# Substitutions in a minibinder against a DoxX family protein

The target was a DoxX family protein from the Terrabacteria group.

Target sequence: MKSHGLLVLRLVIGGIFAIHGYPKLFGGEGKGAALSETTRKAMGQHFVGAMDGGGIANVTGMMQSLEMPNPPTMAWLLALGEFAGGIALVLGWKTRPVALGLAFSQLVAIDKVHKQDGLVGGYEFNATLVGASVALAIAGPGKIAVD

Starting binder sequence: SSKEIEKKQIELIKKAAAMLQKATDIIVDNAPKYSKEFLEIIVEFFTDLTKHSKELVEEAEKMGVPPEILEILKENLKDAEEALEKLKEELEKR

This is the structural model for those sequences.
């Protein structure tokens, strides 16, 4: 029962992280418009916008504005780390360290980007991801894990 | 120092890329078990992934990223291209 709950949690938040990482890594001007019709319908207009506004160059600009260390390299780490980390959670591979890393990334997003908007309509999604990721880091991957 | 931090950032980037390679292997290895409908979705995903990965390698070359990062991206691209070919072959059996 508890192991199946952890599996469900892991699949959902792992998928969410992977979906949010994809536009950071692969996005760029015109790349949302170039998505297949099936993908656009499945993912929605906000994902199309994230693809058009994403990509390493734009993430580098964000890292620079947030005064992160080594902004171009940090952009690659954030984009690949979020995409690959989400997939690793889905697979149940290295769940505890990956979940801690992703939780940390969300705490940084709250602190640097969202906290001035307040909880409701601001950082509540990030806070939920922190809670879920910490739960996985403490409890482990549950059922059907590569680990 | 900034150089020490960047070394750690690059080390983590390498680990992230290795996770992607493992995920690709798992998907391909289990392809015979997928329904036709799920396999069609996966083939479409890898088609887009391969296209975007090619663009990413080109952008990385223009950016002058460290050779270690570029080599990893090229390896991931090659793995994705090989995976797409195998997934299409499996779909054609249906």
């Amino acid at each position: 029962m508890k192991s199946h709950g952890l599996l469900v949690l892991r699949l959902v938040i792992g998928g969410i992280f992977a979906i949010h990482g994809y536009p950071k890594l692969f996005g760029g001007e015109g790349k949302g418009a170039a998505l297949s019709e099936t993908t656009r319908k499945a993912m929605g207009q906000h994902f199309v916008g994230a693809m058009d506004g994403g990509g390493i160059a734009n993430v580098t600009g964000m890292m620079q504005s947030l005064e992160m260390p080594n902004p171009p390299t940090m952009a690659w780490l954030l984009a690949l780390g979020e995409f690959a980390g989400g997939i690793a959670l889905v697979l149940g591979w290295k769940t505890r360290p990956v979940a801690l890393g992703l939780a940390f990334s969300q705490l940084v997003a709250i602190d640097k980007v969202h906290k001035q908007d307040g909880l409701v309509g601001g950082y509540e999604f990030n806070a939920t991801l922190v809670g879920a990721s910490v739960a996985l880091a403490i409890a482990g991957p549950g059922k059907i894990a590569v680990d | 120092s900034s150089k020490e931090i960047e070394k750690k950032q690059i080390e983590l980037i390498k680990k992230a890329a290795a996770m992607l390679q493992k995920a690709t292997d798992i998907i391909v290895d289990n392809a015979p078990k997928y329904s036709k409908e799920f396999l069609e979705i996966i083939v479409e995903f890898f088609t887009d992934l391969t296209k975007h990965s090619k663009e990413l390698v080109e952008e990385a070359e223009k950016m002058g990223v460290p050779p270690e990062i570029l080599e990893i991206l090229k390896e991931n691209l090659k793995d994705a291209e090989e995976a797409l070919e195998k997934l299409k072959e499996e779909l054609e059996k249906r």

All structures and binding effects here were computed, and confirming them would take experiments.

## Trial 1: E44Y and F45W

Neither E44 nor F45, on the binder's second helix, touched the target consistently. With E44Y and F45W applied, predicted binding stayed about the same, and the starting design was kept. The larger rings found no lasting contacts either, which probably explained the result.

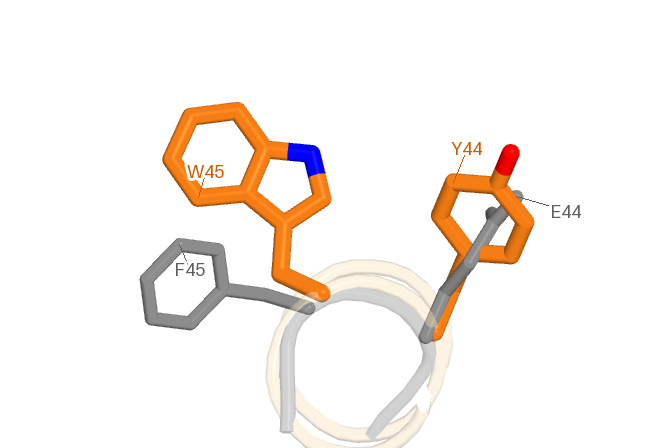
E44Y and F45W, with the old binder overlaid on the new pose, old side chains gray, new ones orange and target residues (blue elsewhere) too distant to draw. Each close-up shows one of several predicted models, with close polar atoms joined by dashes; the description keeps to bonds found in a majority of the models.

## Trial 2: I10E and I13K

On the binder's first helix, I10 grazed target T73, while I13 lay against target W76 and L77. Binding-wise, the I10E and I13K variant was predicted to be severely impaired. It could not be placed reliably on the target, so its contacts were unknown. Forcing a charge against a hydrophobic patch was one plausible cause.

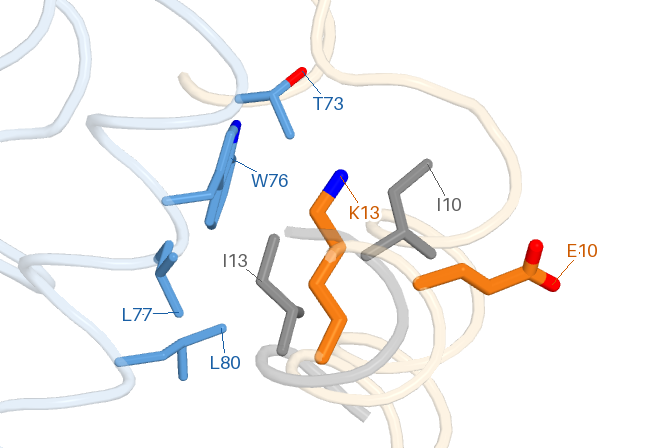
I10E and I13K overlaid on the earlier design's pose, beside target T73, W76, L77 and L80.

## Trial 3: E6L and M19L

Binder E6 touched target N70 and hydrogen-bonded to T73. Farther along the first helix, M19 met target A84, A88, W93 and V98. Together, E6L and M19L lowered predicted affinity.

L6 kept the packing but could not form the hydrogen bond, and binder S2 lost its backbone bond to target N70. L19 traded target V98 for K94. The lost polar contacts seemed the likelier cost.

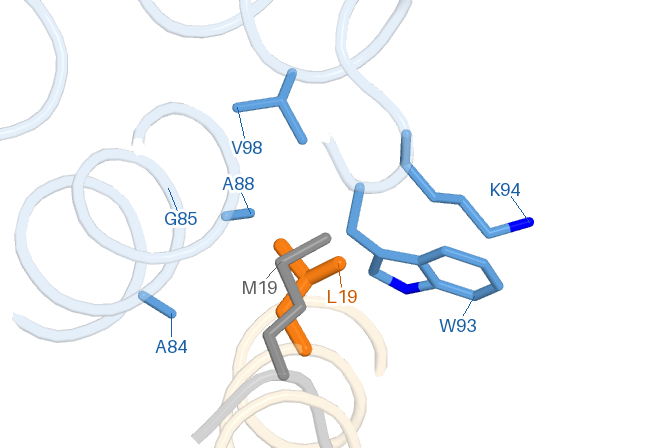
M19L among target A84, A88, W93, K94 and V98.

## Trial 4: E6T and L49N

This trial shortened binder E6, the partner of target N70 and T73, and replaced second-helix L49, which rested on target F26. Swapped into the best design so far, E6T and L49N sharply impaired modelled binding.

T6 lost steady contact, and binder S2 and I5 let go of target N70 and P69. N49 hydrogen-bonded to target Y22 instead of packing against F26. Both a loosened helix tip and lost hydrophobic contact may have contributed.

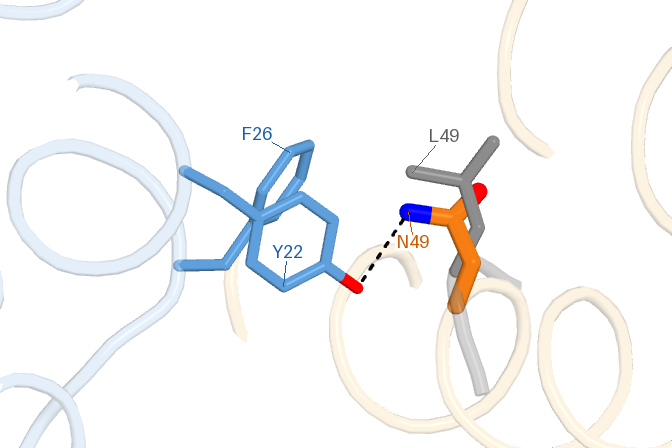
L49N beside target Y22 and F26.

## Trial 5: M19L and L56N

Binder M19 sat against the target patch around A84 and A88, while second-helix L56 touched target L25, F26 and W76. According to the structural model, M19L and L56N increased binding, and both were carried forward.

L19 stayed on its patch. N56 kept contact with target W76 and hydrogen-bonded to the backbone of target L25. An amide can satisfy a backbone group that leucine cannot, a possible source of the gain, although neither substitution was tested alone.

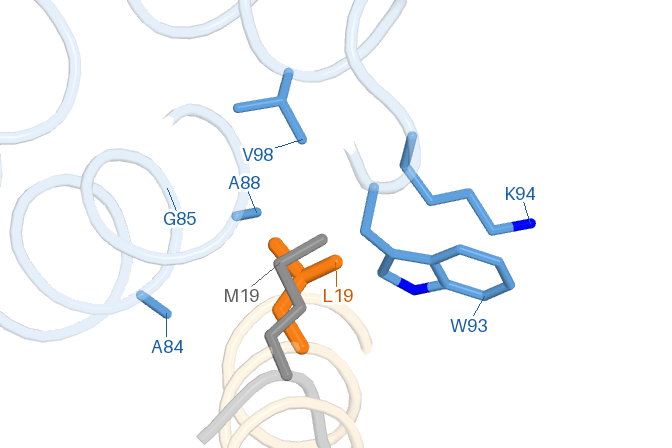
M19L with target A84, A88, W93, K94 and V98.

## Trial 6: E6S and L12K

E6S and L12K were evaluated next, replacing binder residues that touched target N70 and T73 (E6) and L77 (L12). This binder was predicted to bind far more weakly than the best design so far.

K12 still reached target L77, but S6 only brushed target N70, and binder S2 and I5 lost their grip. The resemblance to trial 4 suggested that short side chains at position 6 could not anchor the helix tip.

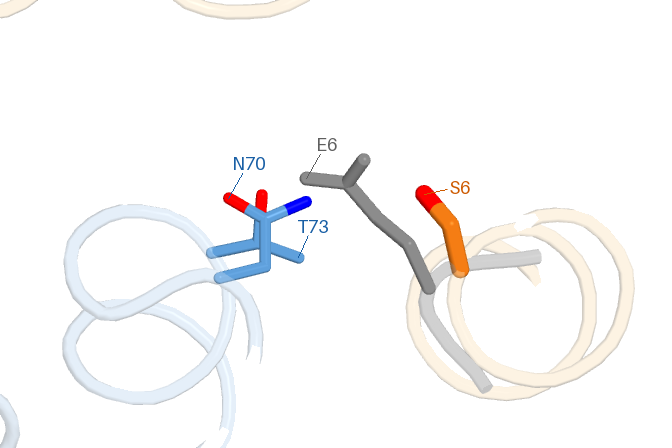
E6S near target N70 and T73.

## Trial 7: H52F and E55D

On the binder's second helix, H52 leaned on target F26, and E55 formed a salt bridge with target K31. When H52F and E55D were applied, predicted binding strengthened, and both joined the best design so far.

F52 nestled among target Y22, F26, K31, A34, L35 and M51, while the shorter D55 preserved the salt bridge. Binder E44 also gained contact with target S36 and T38. Phenylalanine probably filled this largely nonpolar pocket better than histidine, though D55 may have helped.

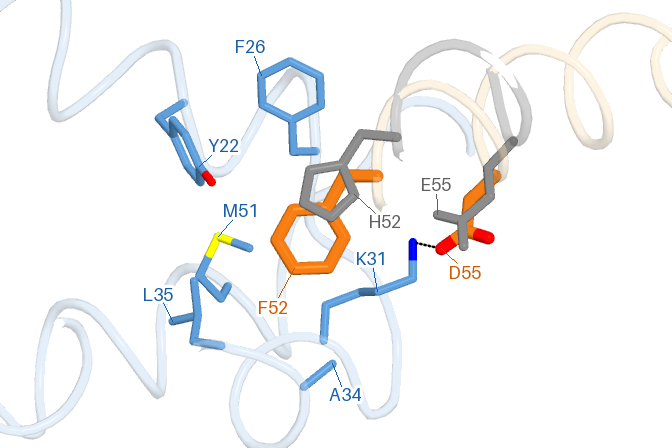
H52F and E55D with target Y22, F26, K31, A34, L35 and M51.

## Trial 8: L20A and L73F

Binder L20 covered target L80, F83 and A84, and third-helix L73 touched target W76. In computed binding, the L20A and L73F variant was greatly impaired.

A20 only skimmed target A84, while F73 reached target F26 as well as W76. Binder E44 and D48 lost contacts with target S36. Alanine likely left a hydrophobic gap, and the added ring may have shifted the second helix.

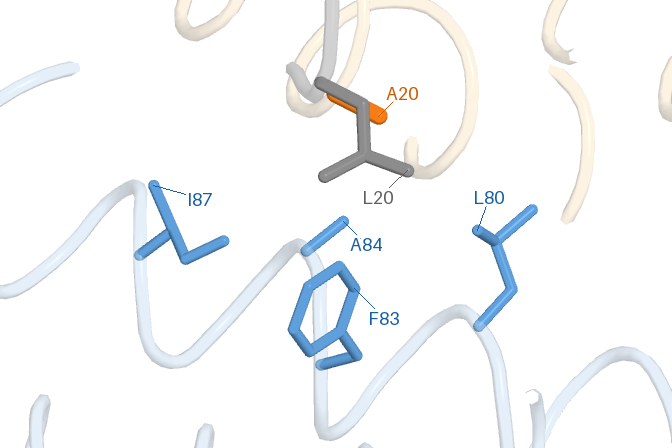
L20A facing target L80, F83, A84 and I87.

## Trial 9: A17P and N56F

First-helix A17 lightly touched target L80, while binder N56 met the target's L25 backbone and W76. The A17P and N56F pair cut predicted affinity drastically.

No dependable bound arrangement emerged. Proline may have disrupted the helix, and phenylalanine could not have supplied asparagine's side-chain hydrogen bond.

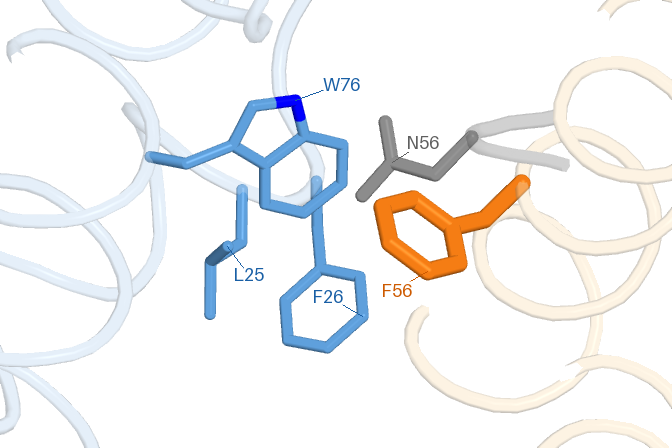
N56F beside target L25, F26 and W76.

## Trial 10: L19W and K22M

Binder L19 contacted target A84 and A88, and K22, a turn along, lay against target W93. Introduced into the best design so far, L19W and K22M impaired predicted binding.

W19 added target G85 and V98, and M22 retained target W93, but binder L20 lost target L80. The bulky tryptophan may have lifted its neighbor away.

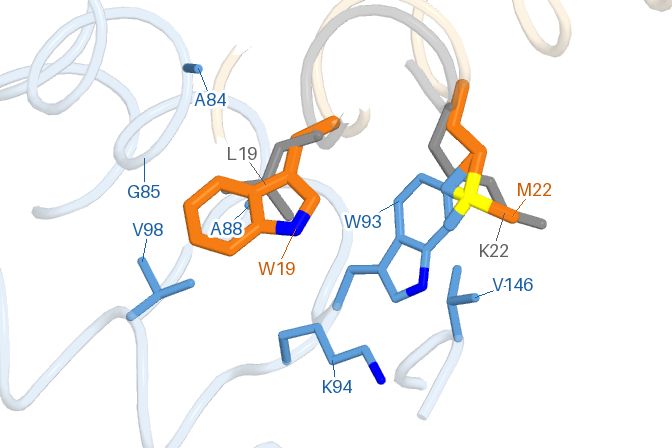
L19W and K22M near target A84, G85, A88, W93 and V98.

## Trial 11: Q9M and A17V

First-helix Q9 hydrogen-bonded to target N70 and the P69 backbone, and touched T73 and L77. Binder A17 grazed target L80. In the model, Q9M and A17V decreased binding.

M9 gave up those hydrogen bonds and reached target M74. V17 pressed against target L80, which binder L20 no longer touched, so crowding may have contributed.

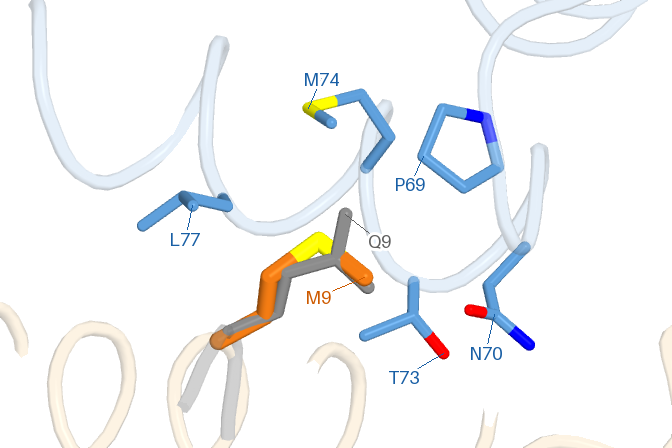
Q9M among target P69, N70, T73, M74 and L77.

## Trial 12: I13V and N56M

I13V trimmed the binder residue lying on target W76 and L77, and N56M replaced the partner of the target's L25 backbone. This binder was expected to bind much more weakly than the best design so far.

V13 kept its neighbors. M56 packed much as the original leucine had, without the hydrogen bond, and binder E44 and D48 lost their bonds to target T38 and S36. This hinted that N56 helped position the second helix.

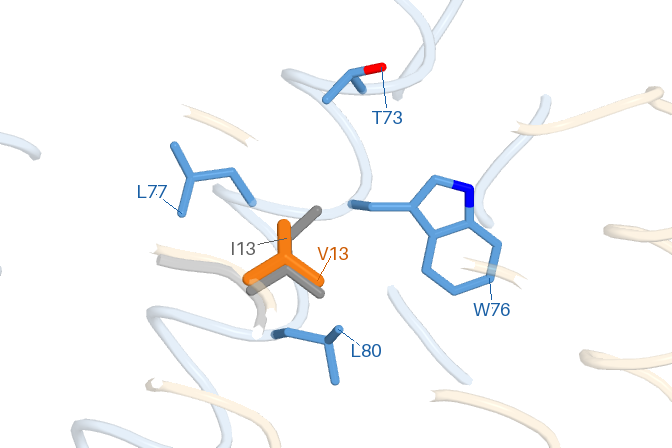
I13V beside target T73, W76, L77 and L80.

## Trial 13: Q9L and E59L

Binder Q9 bonded to target P69 and N70, while second-helix E59 scarcely reached target A57. With Q9L and E59L in place, predicted binding was essentially unchanged, and neither was kept.

L9 lay against target N70, T73 and M74, and L59 found target I56. New packing may have offset the lost hydrogen bonds.

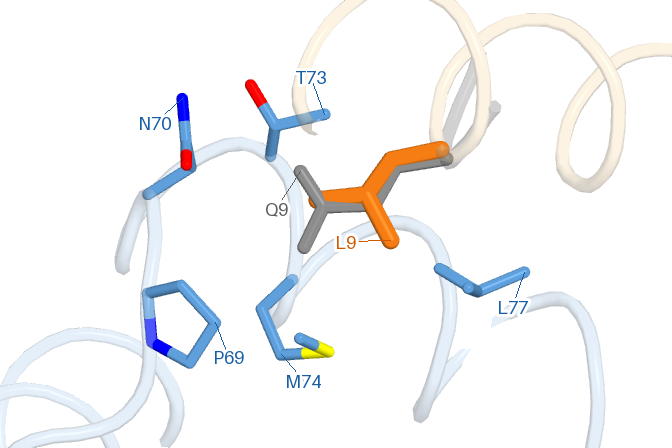
Q9L among target P69, N70, T73, M74 and L77.

## Trial 14: F52Y and M63L

Binder F52 filled the pocket around target Y22 and F26, and second-helix M63 touched target I56 and P72. Binding-wise, the F52Y and M63L variant was predicted to be impaired.

Y52 retained only target F26 and K31, L63 made just glancing contact, and the bonds to target S36 and T38 disappeared. The pocket may have lacked room for tyrosine's hydroxyl, and leucine may have lacked methionine's reach.

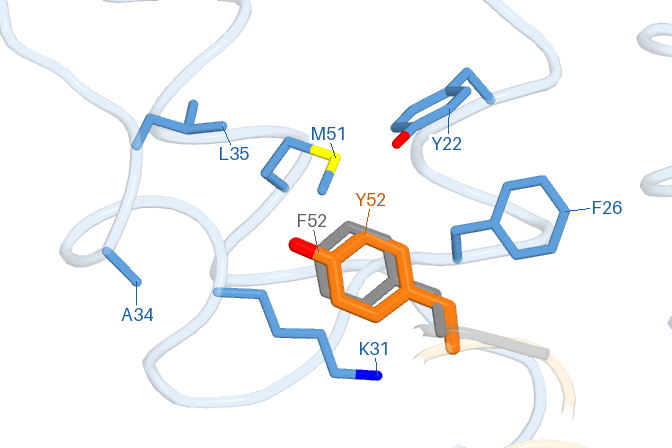
F52Y with target Y22, F26, K31, A34, L35 and M51.

## Trial 15: L19I and L49F

Binder L19 touched target A84 and A88, and binder L49 touched target F26 and F83. Together, L19I and L49F left predicted affinity about level and were not adopted.

Both new side chains kept those partners, and I19 added target W93. These sites apparently tolerated moderate changes in hydrophobic shape.

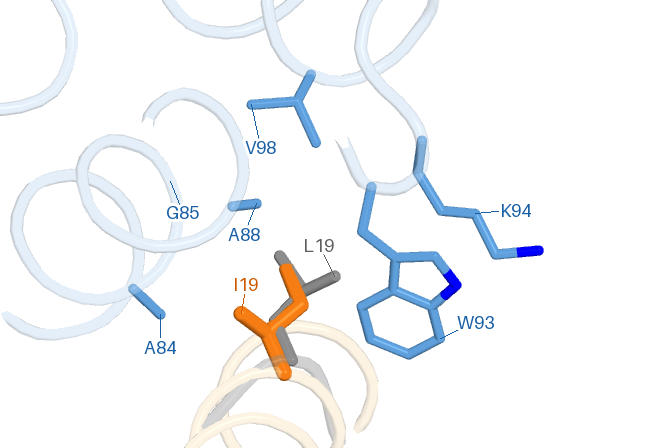
L19I near target A84, A88 and W93.

## The best design and what this target wants

The best design overall came from trial 7. It carried M19L, H52F, E55D and L56N, and was predicted to bind better than the start, with a confidently modelled interface.

Final sequence: SSKEIEKKQIELIKKAAALLQKATDIIVDNAPKYSKEFLEIIVEFFTDLTKFSKDNVEEAEKMGVPPEILEILKENLKDAEEALEKLKEELEKR

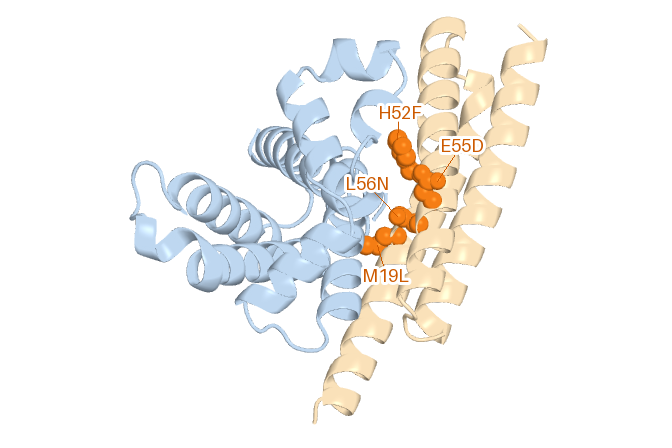
The final complex, with the target pale blue, the binder pale orange and the substituted side chains as orange spheres.

Because substitutions came in pairs, the preferences of single positions remained inferences. The predictions favored a hydrophobic binder face: I13 against target W76 and L77, L20 against target L80, F83 and A84, a medium-sized side chain at 19, and leucine or phenylalanine at 49. They also favored phenylalanine at 52, in the pocket lined by target Y22, F26, L35 and M51.

Around that face, they favored polar anchors: E6 bonding to target T73, an acidic residue at 55 pairing with target K31, and N56 bonding to the target's L25 backbone. The hydrogen bonds of binder Q9 appeared more negotiable.

The predictions argued against variants that shortened binder position 6 or 20, put charges at 10, 12 or 13, placed proline in the first helix, or made 49 polar or 56 hydrophobic again. Those with tryptophan at 19 or tyrosine at 52 also fared worse, suggesting that fit mattered more than size.